User: The target is the cell shape determination protein CcmA from Acetobacter.

Target sequence: MSQSDQKPKKPSIIIGRGSYTPDMVLKAPLAVEIEGVVTNSTIEASDINLHPGGTASGTLTASVVVVEGLLEKAVVKADQIFISDTAEVSDCEIEVPNAEGLQISAIAKLYGKVTFTMPPRKQSAAKA

Starting binder: GVRIEYDKEENEIRIFINNMPPGEEVMAKVYLPDDEKLYLLVIIRKLSSGRLVVEVNYGVEDEQ

Predicted complex (target, then binder):
């Protein structure tokens, strides 16, 4: 008589340090971790984690995106987005469906045009 | 080159890509530990256009 089955542990996909992937399309039902350089690429994953020292540009789509490295010239769409202490973000469009899903470190470095799109709340309402 | 490595101890599929020739394709099946018939299929393909396509999907061994 078998016991209760346990949920299988999912591996992560690591784009290893030293990789250079210009113009890549990556689709995975897993977490994707970026240690190398990924430019002009499209990534669809369950999670996308950009490590310190990694570089990413292009279109990133996931349930959760964590930015600890260099994100530039990117469109990011996710349910939750964490822009961490070590992040450098420039010229990006960042879309999250609600404000609860967006966390930005006070010491993250944002440059150029960085646009955040989220559902309307009573923010900056000019109804005075 | 292109290399796909599965690190069983860390449970990580590492992909290293530098200068993959056009037309080349690399595949790996990674079997999940709790189900001998369930696997992840990793396909890395360099198109003749120079675009790199990486797909990772679940697969199940044929049930005949």

Reply: All the structures here are models, so every effect on binding is computed rather than measured.

User: Does V53A in the binder do anything to binding at all?

Reply: Yes, it is predicted to weaken it. Valine and alanine both only graze target V25, but nearby binder R51 loses its packing and salt bridge with target D23. Alanine may support this strand less well. The starting design remains the parent, the best so far and the base for the next variant.

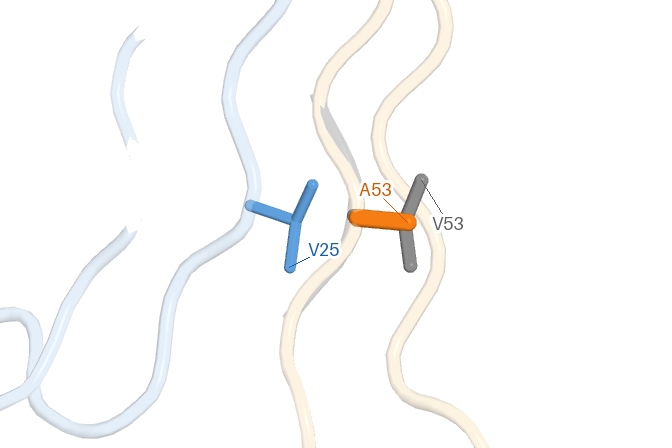
V53A beside target V25, with the old side chain gray, the new one orange and target residues blue. Each close-up shows one of several predicted models, with close polar atoms joined by dashes; some don't hold up in repeat predictions, and the text doesn't count them.

User: Before I order V56W, does it hurt binding?

Reply: Yes, predicted binding suffers, so V56 stays. Tryptophan keeps valine's contacts with target I13 and A28 and reaches L30, but loses the backbone hydrogen bond with K27. Binder Y58 also leaves target P29, suggesting that the large ring disturbs the strand pairing.

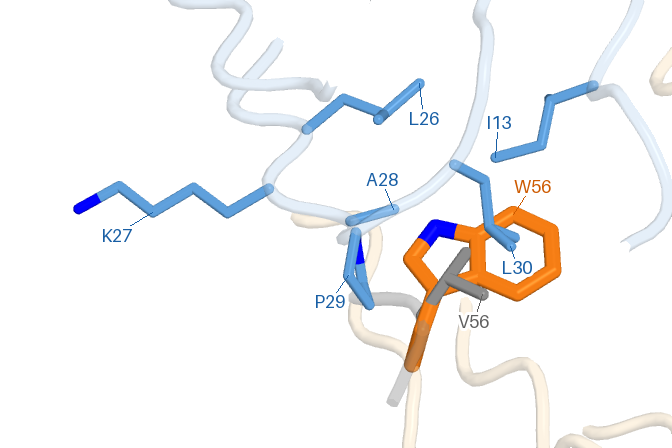
V56W with target I13, K27, A28, P29 and L30.

User: Do I17H and L40W together make this a weaker binder?

Reply: Not weaker, just about equivalent in the prediction, and neither is kept. Histidine adds hydrogen bonds to target T21 and the Y20 backbone, while tryptophan adds P29 to leucine's contacts with target P11 and L30. However, binder V54 and V56 lose their backbone bonds to target K27. Gains and losses may cancel, and the two mutations' effects cannot be separated.

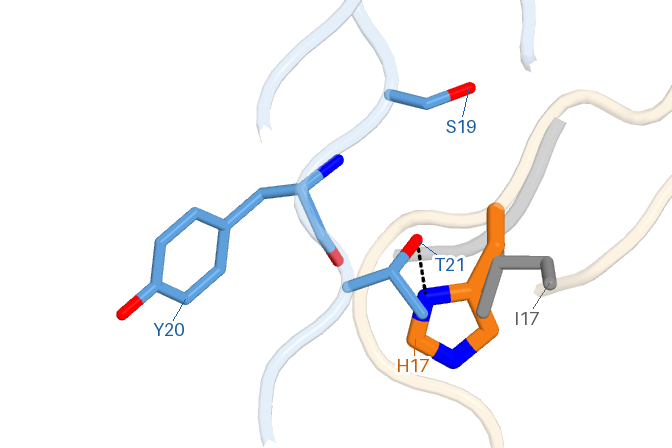
I17H with target S19, Y20 and T21.

User: In which direction does R14N push binding?

Reply: Nowhere much; predicted binding stays put. Asparagine still rests against target I14 but gives up arginine's salt bridge with E35, so that bridge appears dispensable here. The parent keeps R14.

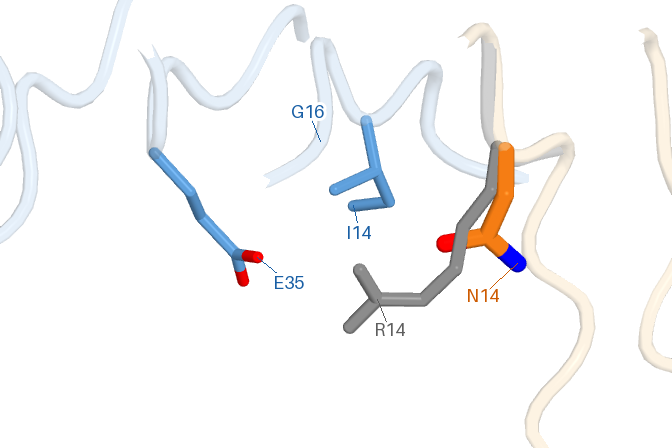
R14N with target I14, G16 and E35.

User: Does I15L improve binding?

Reply: Yes, according to the prediction. Isoleucine at this strand position makes backbone hydrogen bonds with target I14, G16 and S19. Leucine keeps them and also packs against target I13 and I15. Branching farther from the backbone probably lets it reach that hydrophobic surface. Although binder N11 loses a hydrogen bond to target K10, this variant becomes the parent.

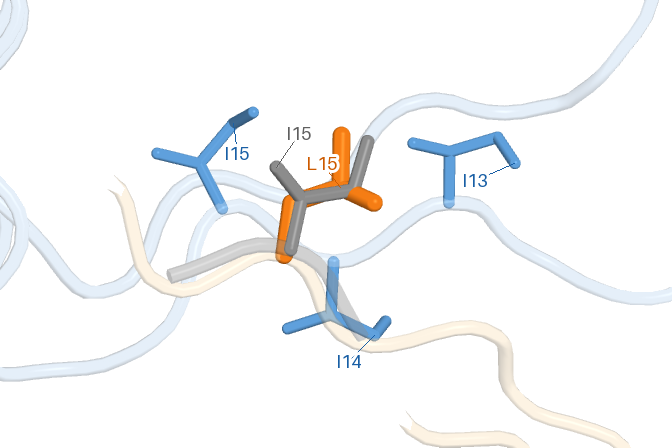
I15L with target I13, I14 and I15.

User: Briefly, what is the expected effect of I13V?

Reply: It is expected to have little effect, and is not kept. Valine preserves the backbone pairing with target S12 and I14 and the packing on target I13, but no longer reaches P11. Binder Y58 picks up that proline, perhaps compensating for the shorter side chain.

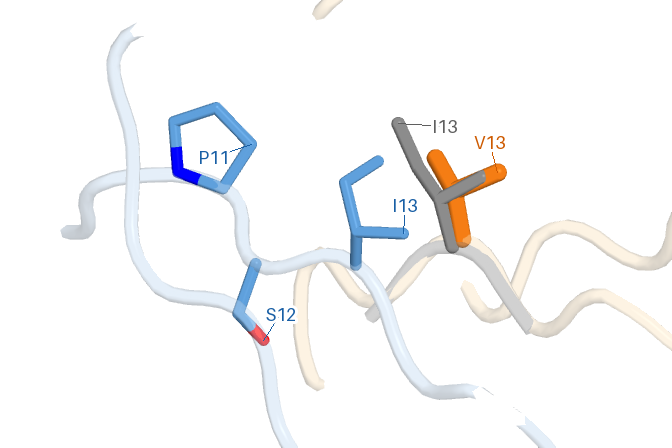
I13V with target P11, S12 and I13.

User: Does V53L do anything to binding?

Reply: Not really, it is predicted to be neutral. Leucine settles against target V25, which valine only brushes, yet the closer contact brings no evident benefit. V53 stays.

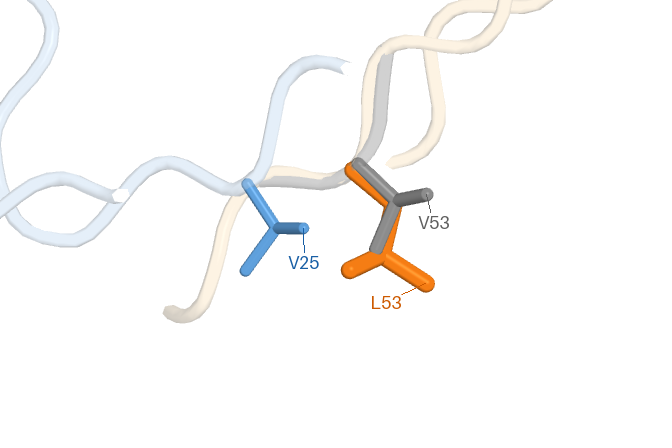
V53L beside target V25.

User: Before I order L52I with E55T, does the pair hurt binding?

Reply: No, it is actually predicted to help, and both mutations enter the parent. Like leucine, I52 packs on target T21 and M24 and pairs with the backbone of D23 and V25. T55 gives up glutamate's marginal touch on target K27. Elsewhere contacts are lost, including binder V56's backbone bond with K27, so contacts don't explain the gain. Both new residues are beta-branched and may stabilize their strand, but neither can be credited alone.

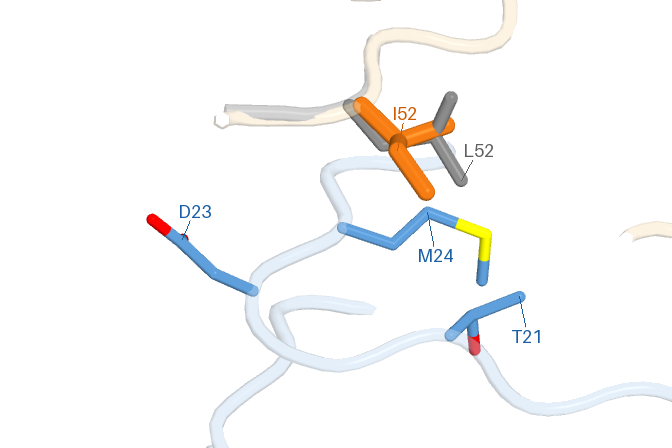
L52I with target T21, D23 and M24.

User: Does R14K make it a weaker binder?

Reply: Yes, a weaker one in the prediction, so R14 stays. Lysine keeps the positive charge and the packing on target I14 but forms no salt bridge with E35. Since asparagine loses that bridge without penalty in an earlier parent, its loss is not a full explanation.

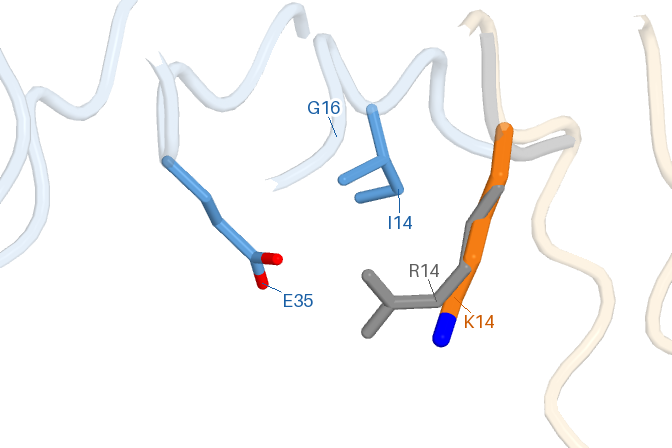
R14K with target I14, G16 and E35.

User: Which way does I17F push binding?

Reply: Sharply downward, the models predict, and it is dropped. Isoleucine packs on target T21, whereas phenylalanine also contacts S19 and M24, keeping the backbone bonds to S19 and Y20. Next door, binder N18 loses its hydrogen bond to target G18. The ring may fit poorly against this target loop despite touching more of it.

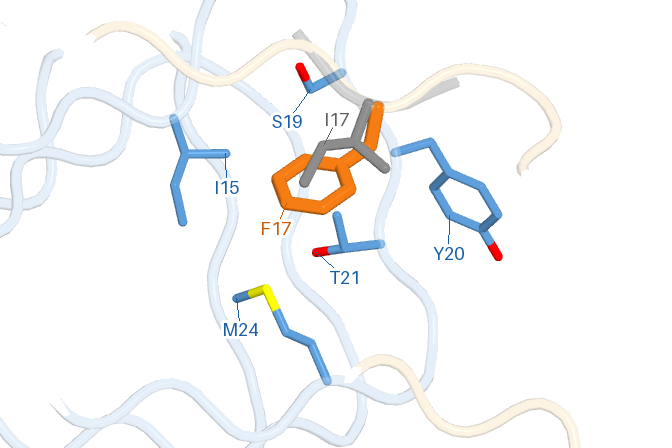
I17F with target S19, Y20, T21 and M24.

User: Does F16W improve binding?

Reply: No, it makes predicted binding worse, so F16 stays. Either ring lies against target G16, where the absence of a side chain leaves the backbone exposed. Tryptophan finds no new partner for its extra bulk, though the contacts don't show why it does worse.

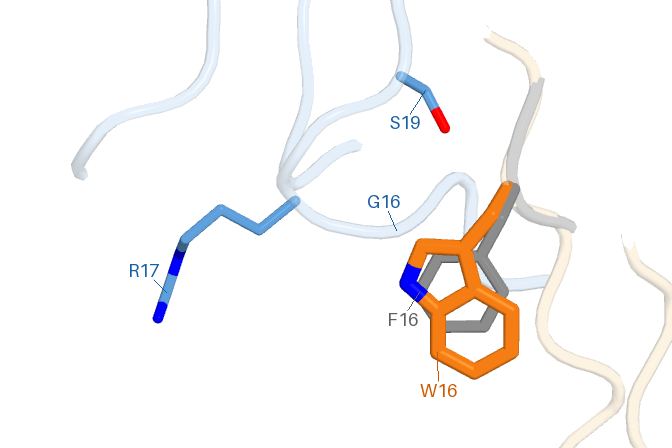
F16W with target G16, R17 and S19.

User: In short, what should I expect from R14M?

Reply: It is expected to diminish binding and is not kept. Methionine packs on target I14 as arginine does, but being uncharged it cannot form the salt bridge with E35. Given the neutral result with asparagine, side-chain shape or the changed parent may matter too.

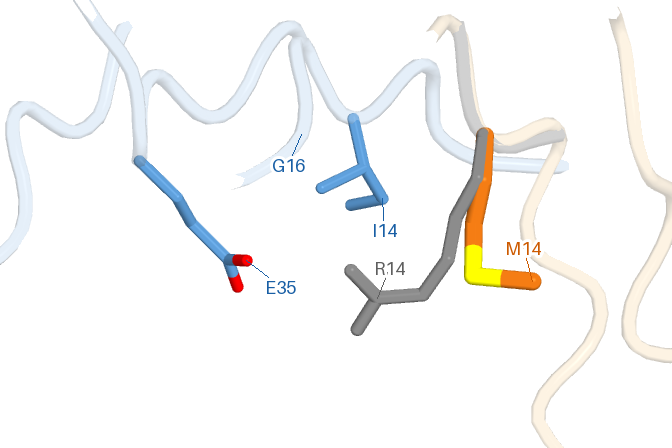
R14M with target I14, G16 and E35.

User: Do L40F and V53K together do anything to binding?

Reply: Yes, they are predicted to weaken it, and both are dropped. F40 contacts target P11 and L30 just as leucine does, and K53, like valine, scarcely reaches target V25. Elsewhere, binder I17 loses its backbone pairing with target Y20 while gaining a bond to T21, and binder R51 stops packing on target D23. Either mutation could be responsible.

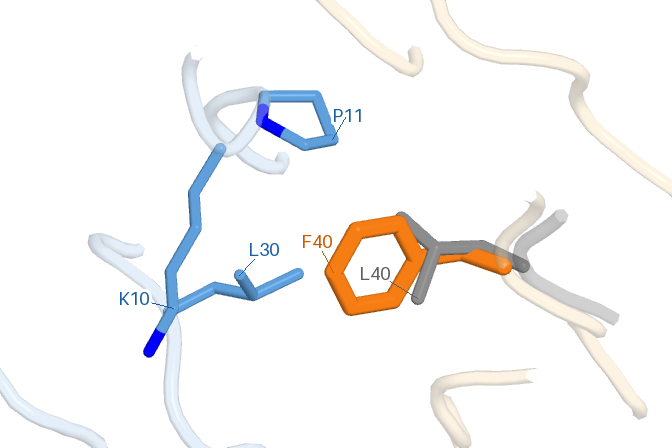
L40F with target K10, P11 and L30.

User: Before I17L goes on the order sheet, does it hurt binding?

Reply: Yes, predicted binding suffers badly, so I17 stays. Leucine retains the packing on target T21 and the bond to S19 but loses the backbone pairing with Y20, whose backbone now bonds to binder N18. Together with the phenylalanine result, this suggests that shape matters here and hydrophobicity alone is not enough.

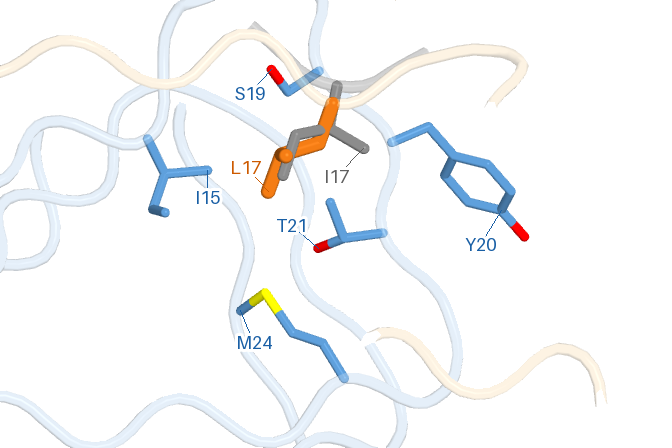
I17L with target S19, Y20, T21 and M24.

User: Does combining R14M with F16Y make a weaker binder?

Reply: Yes, a weaker binder is predicted, and the parent is unchanged. M14 again touches target I14 without bridging to E35, while Y16 lies on target G16 as phenylalanine does, its hydroxyl adding no contact. R14M is unfavorable alone, so tyrosine fails to rescue it but cannot itself be blamed.

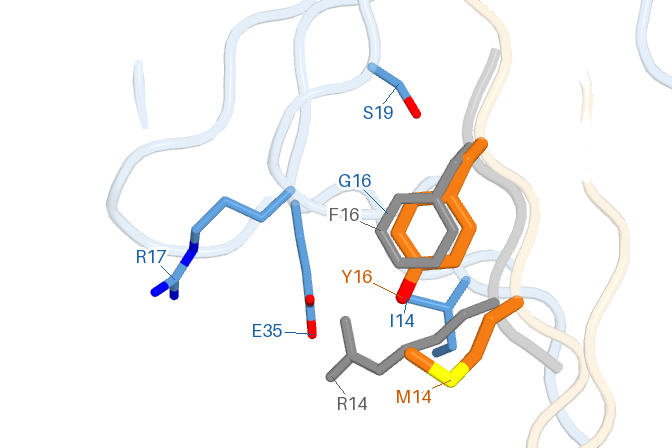
R14M and F16Y with target I14, G16, R17, S19 and E35.

User: In which direction does L15N push binding?

Reply: Steeply downward in the prediction, and L15 stays. The parent's leucine packs on target I13 amid backbone bonds to I14, G16 and S19. The asparagine variant has no reliably modeled binding position, so its contacts are unknown. A polar amide probably suits this hydrophobic surface poorly.

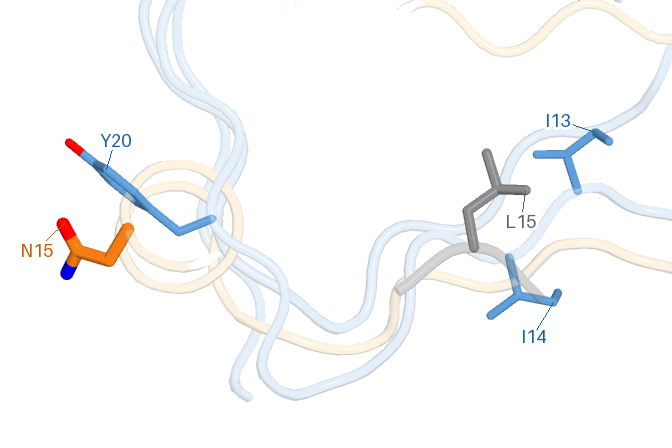
L15N, overlaid on the parent's pose, with target I13, I14 and Y20.

User: Does R51K improve binding?

Reply: No, predicted binding gets worse, so R51 stays. Lysine still packs on target D23 and V25, but the salt bridge with D23 disappears. Arginine's longer reach and broad guanidinium group probably engage that carboxylate better than lysine's amine can.

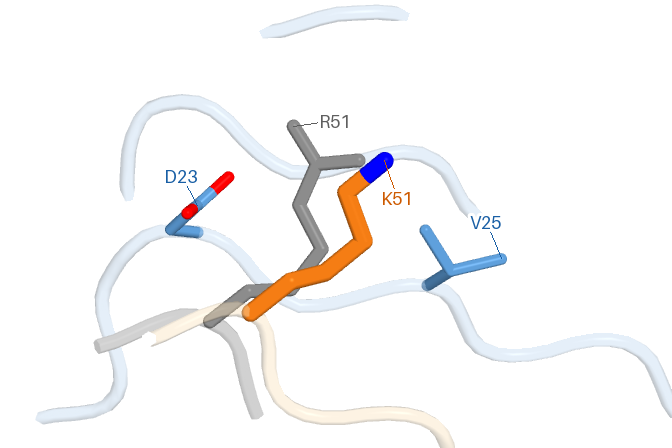
R51K with target D23 and V25.

User: What is the expected effect of Y6Q?

Reply: It is expected to enhance binding, and it joins the parent. Tyrosine only skims target P11, and glutamine makes no consistent target contact. Elsewhere, binder E10 gains a salt bridge with target K9, binder N11 bonds to the K9 backbone, and binder D34 packs on target P8, although binder I13 leaves P11. The benefit looks indirect: removing the ring may let this target segment settle against the binder.

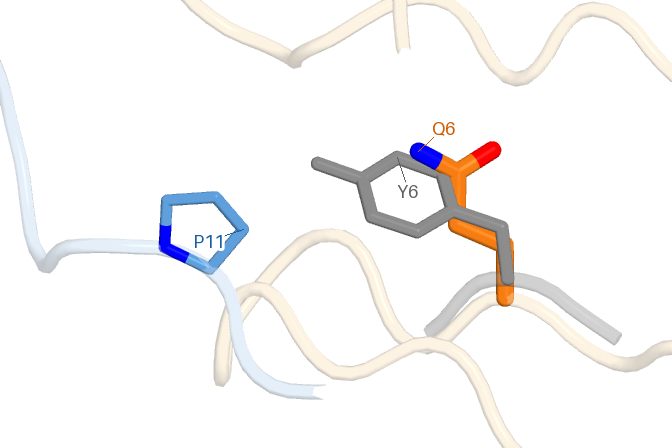
Y6Q beside target P11.

User: Which design is best overall?

Reply: The one carrying Y6Q, I15L, L52I and E55T. It has a confidently modeled interface and is predicted to bind far better than the starting design.

Its sequence is: GVRIEQDKEENEIRLFINNMPPGEEVMAKVYLPDDEKLYLLVIIRKLSSGRIVVTVNYGVEDEQ

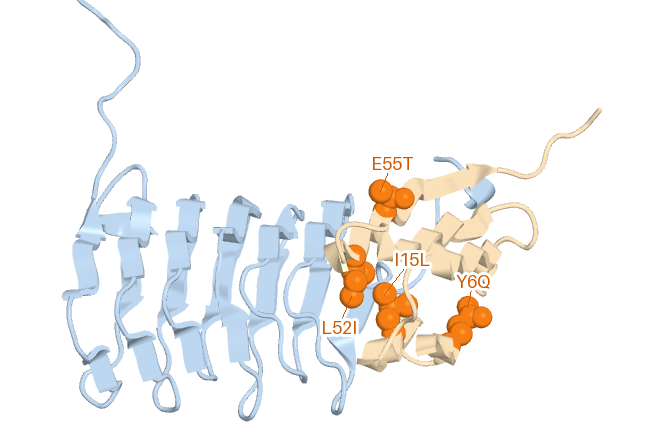
The whole final complex, with the target pale blue, the binder pale orange and side chains that differ from the start as orange spheres.

User: What does this target want from a binder?

Reply: The predictions favor two binder strands that pair with the target's backbone. Binder residues 11 to 17 follow target S12 to Y20, while binder I52, V54 and V56 follow target D23 to K27 and pack on M24, L26 and A28.

Aliphatic side chains of the right shape are favored along these strands: leucine at 15 against target I13 and I15, isoleucine at 17 against T21, and valine at 56. Isoleucine at 52 and threonine at 55 are supported only as a pair. Binder positions 13 and 53 each accept more than one aliphatic residue.

Around that core, the models favor arginine at 51 for target D23 and phenylalanine at 16 over target G16. Arginine is unbeaten at 14, though its bridge to target E35 seems optional. Binder L32, L40 and Y58 cover target P11, and glutamine is preferred to tyrosine at binder position 6, apparently helping binder E10 reach target K9.

Above all, the predictions argue against asparagine at binder position 15 and leucine or phenylalanine at 17. They also disfavor tryptophan at 16 or 56, alanine at 53, methionine at 14, and lysine in place of arginine at 14 or 51. Extra contacts alone are a poor guide, especially when they come at the expense of backbone hydrogen bonds.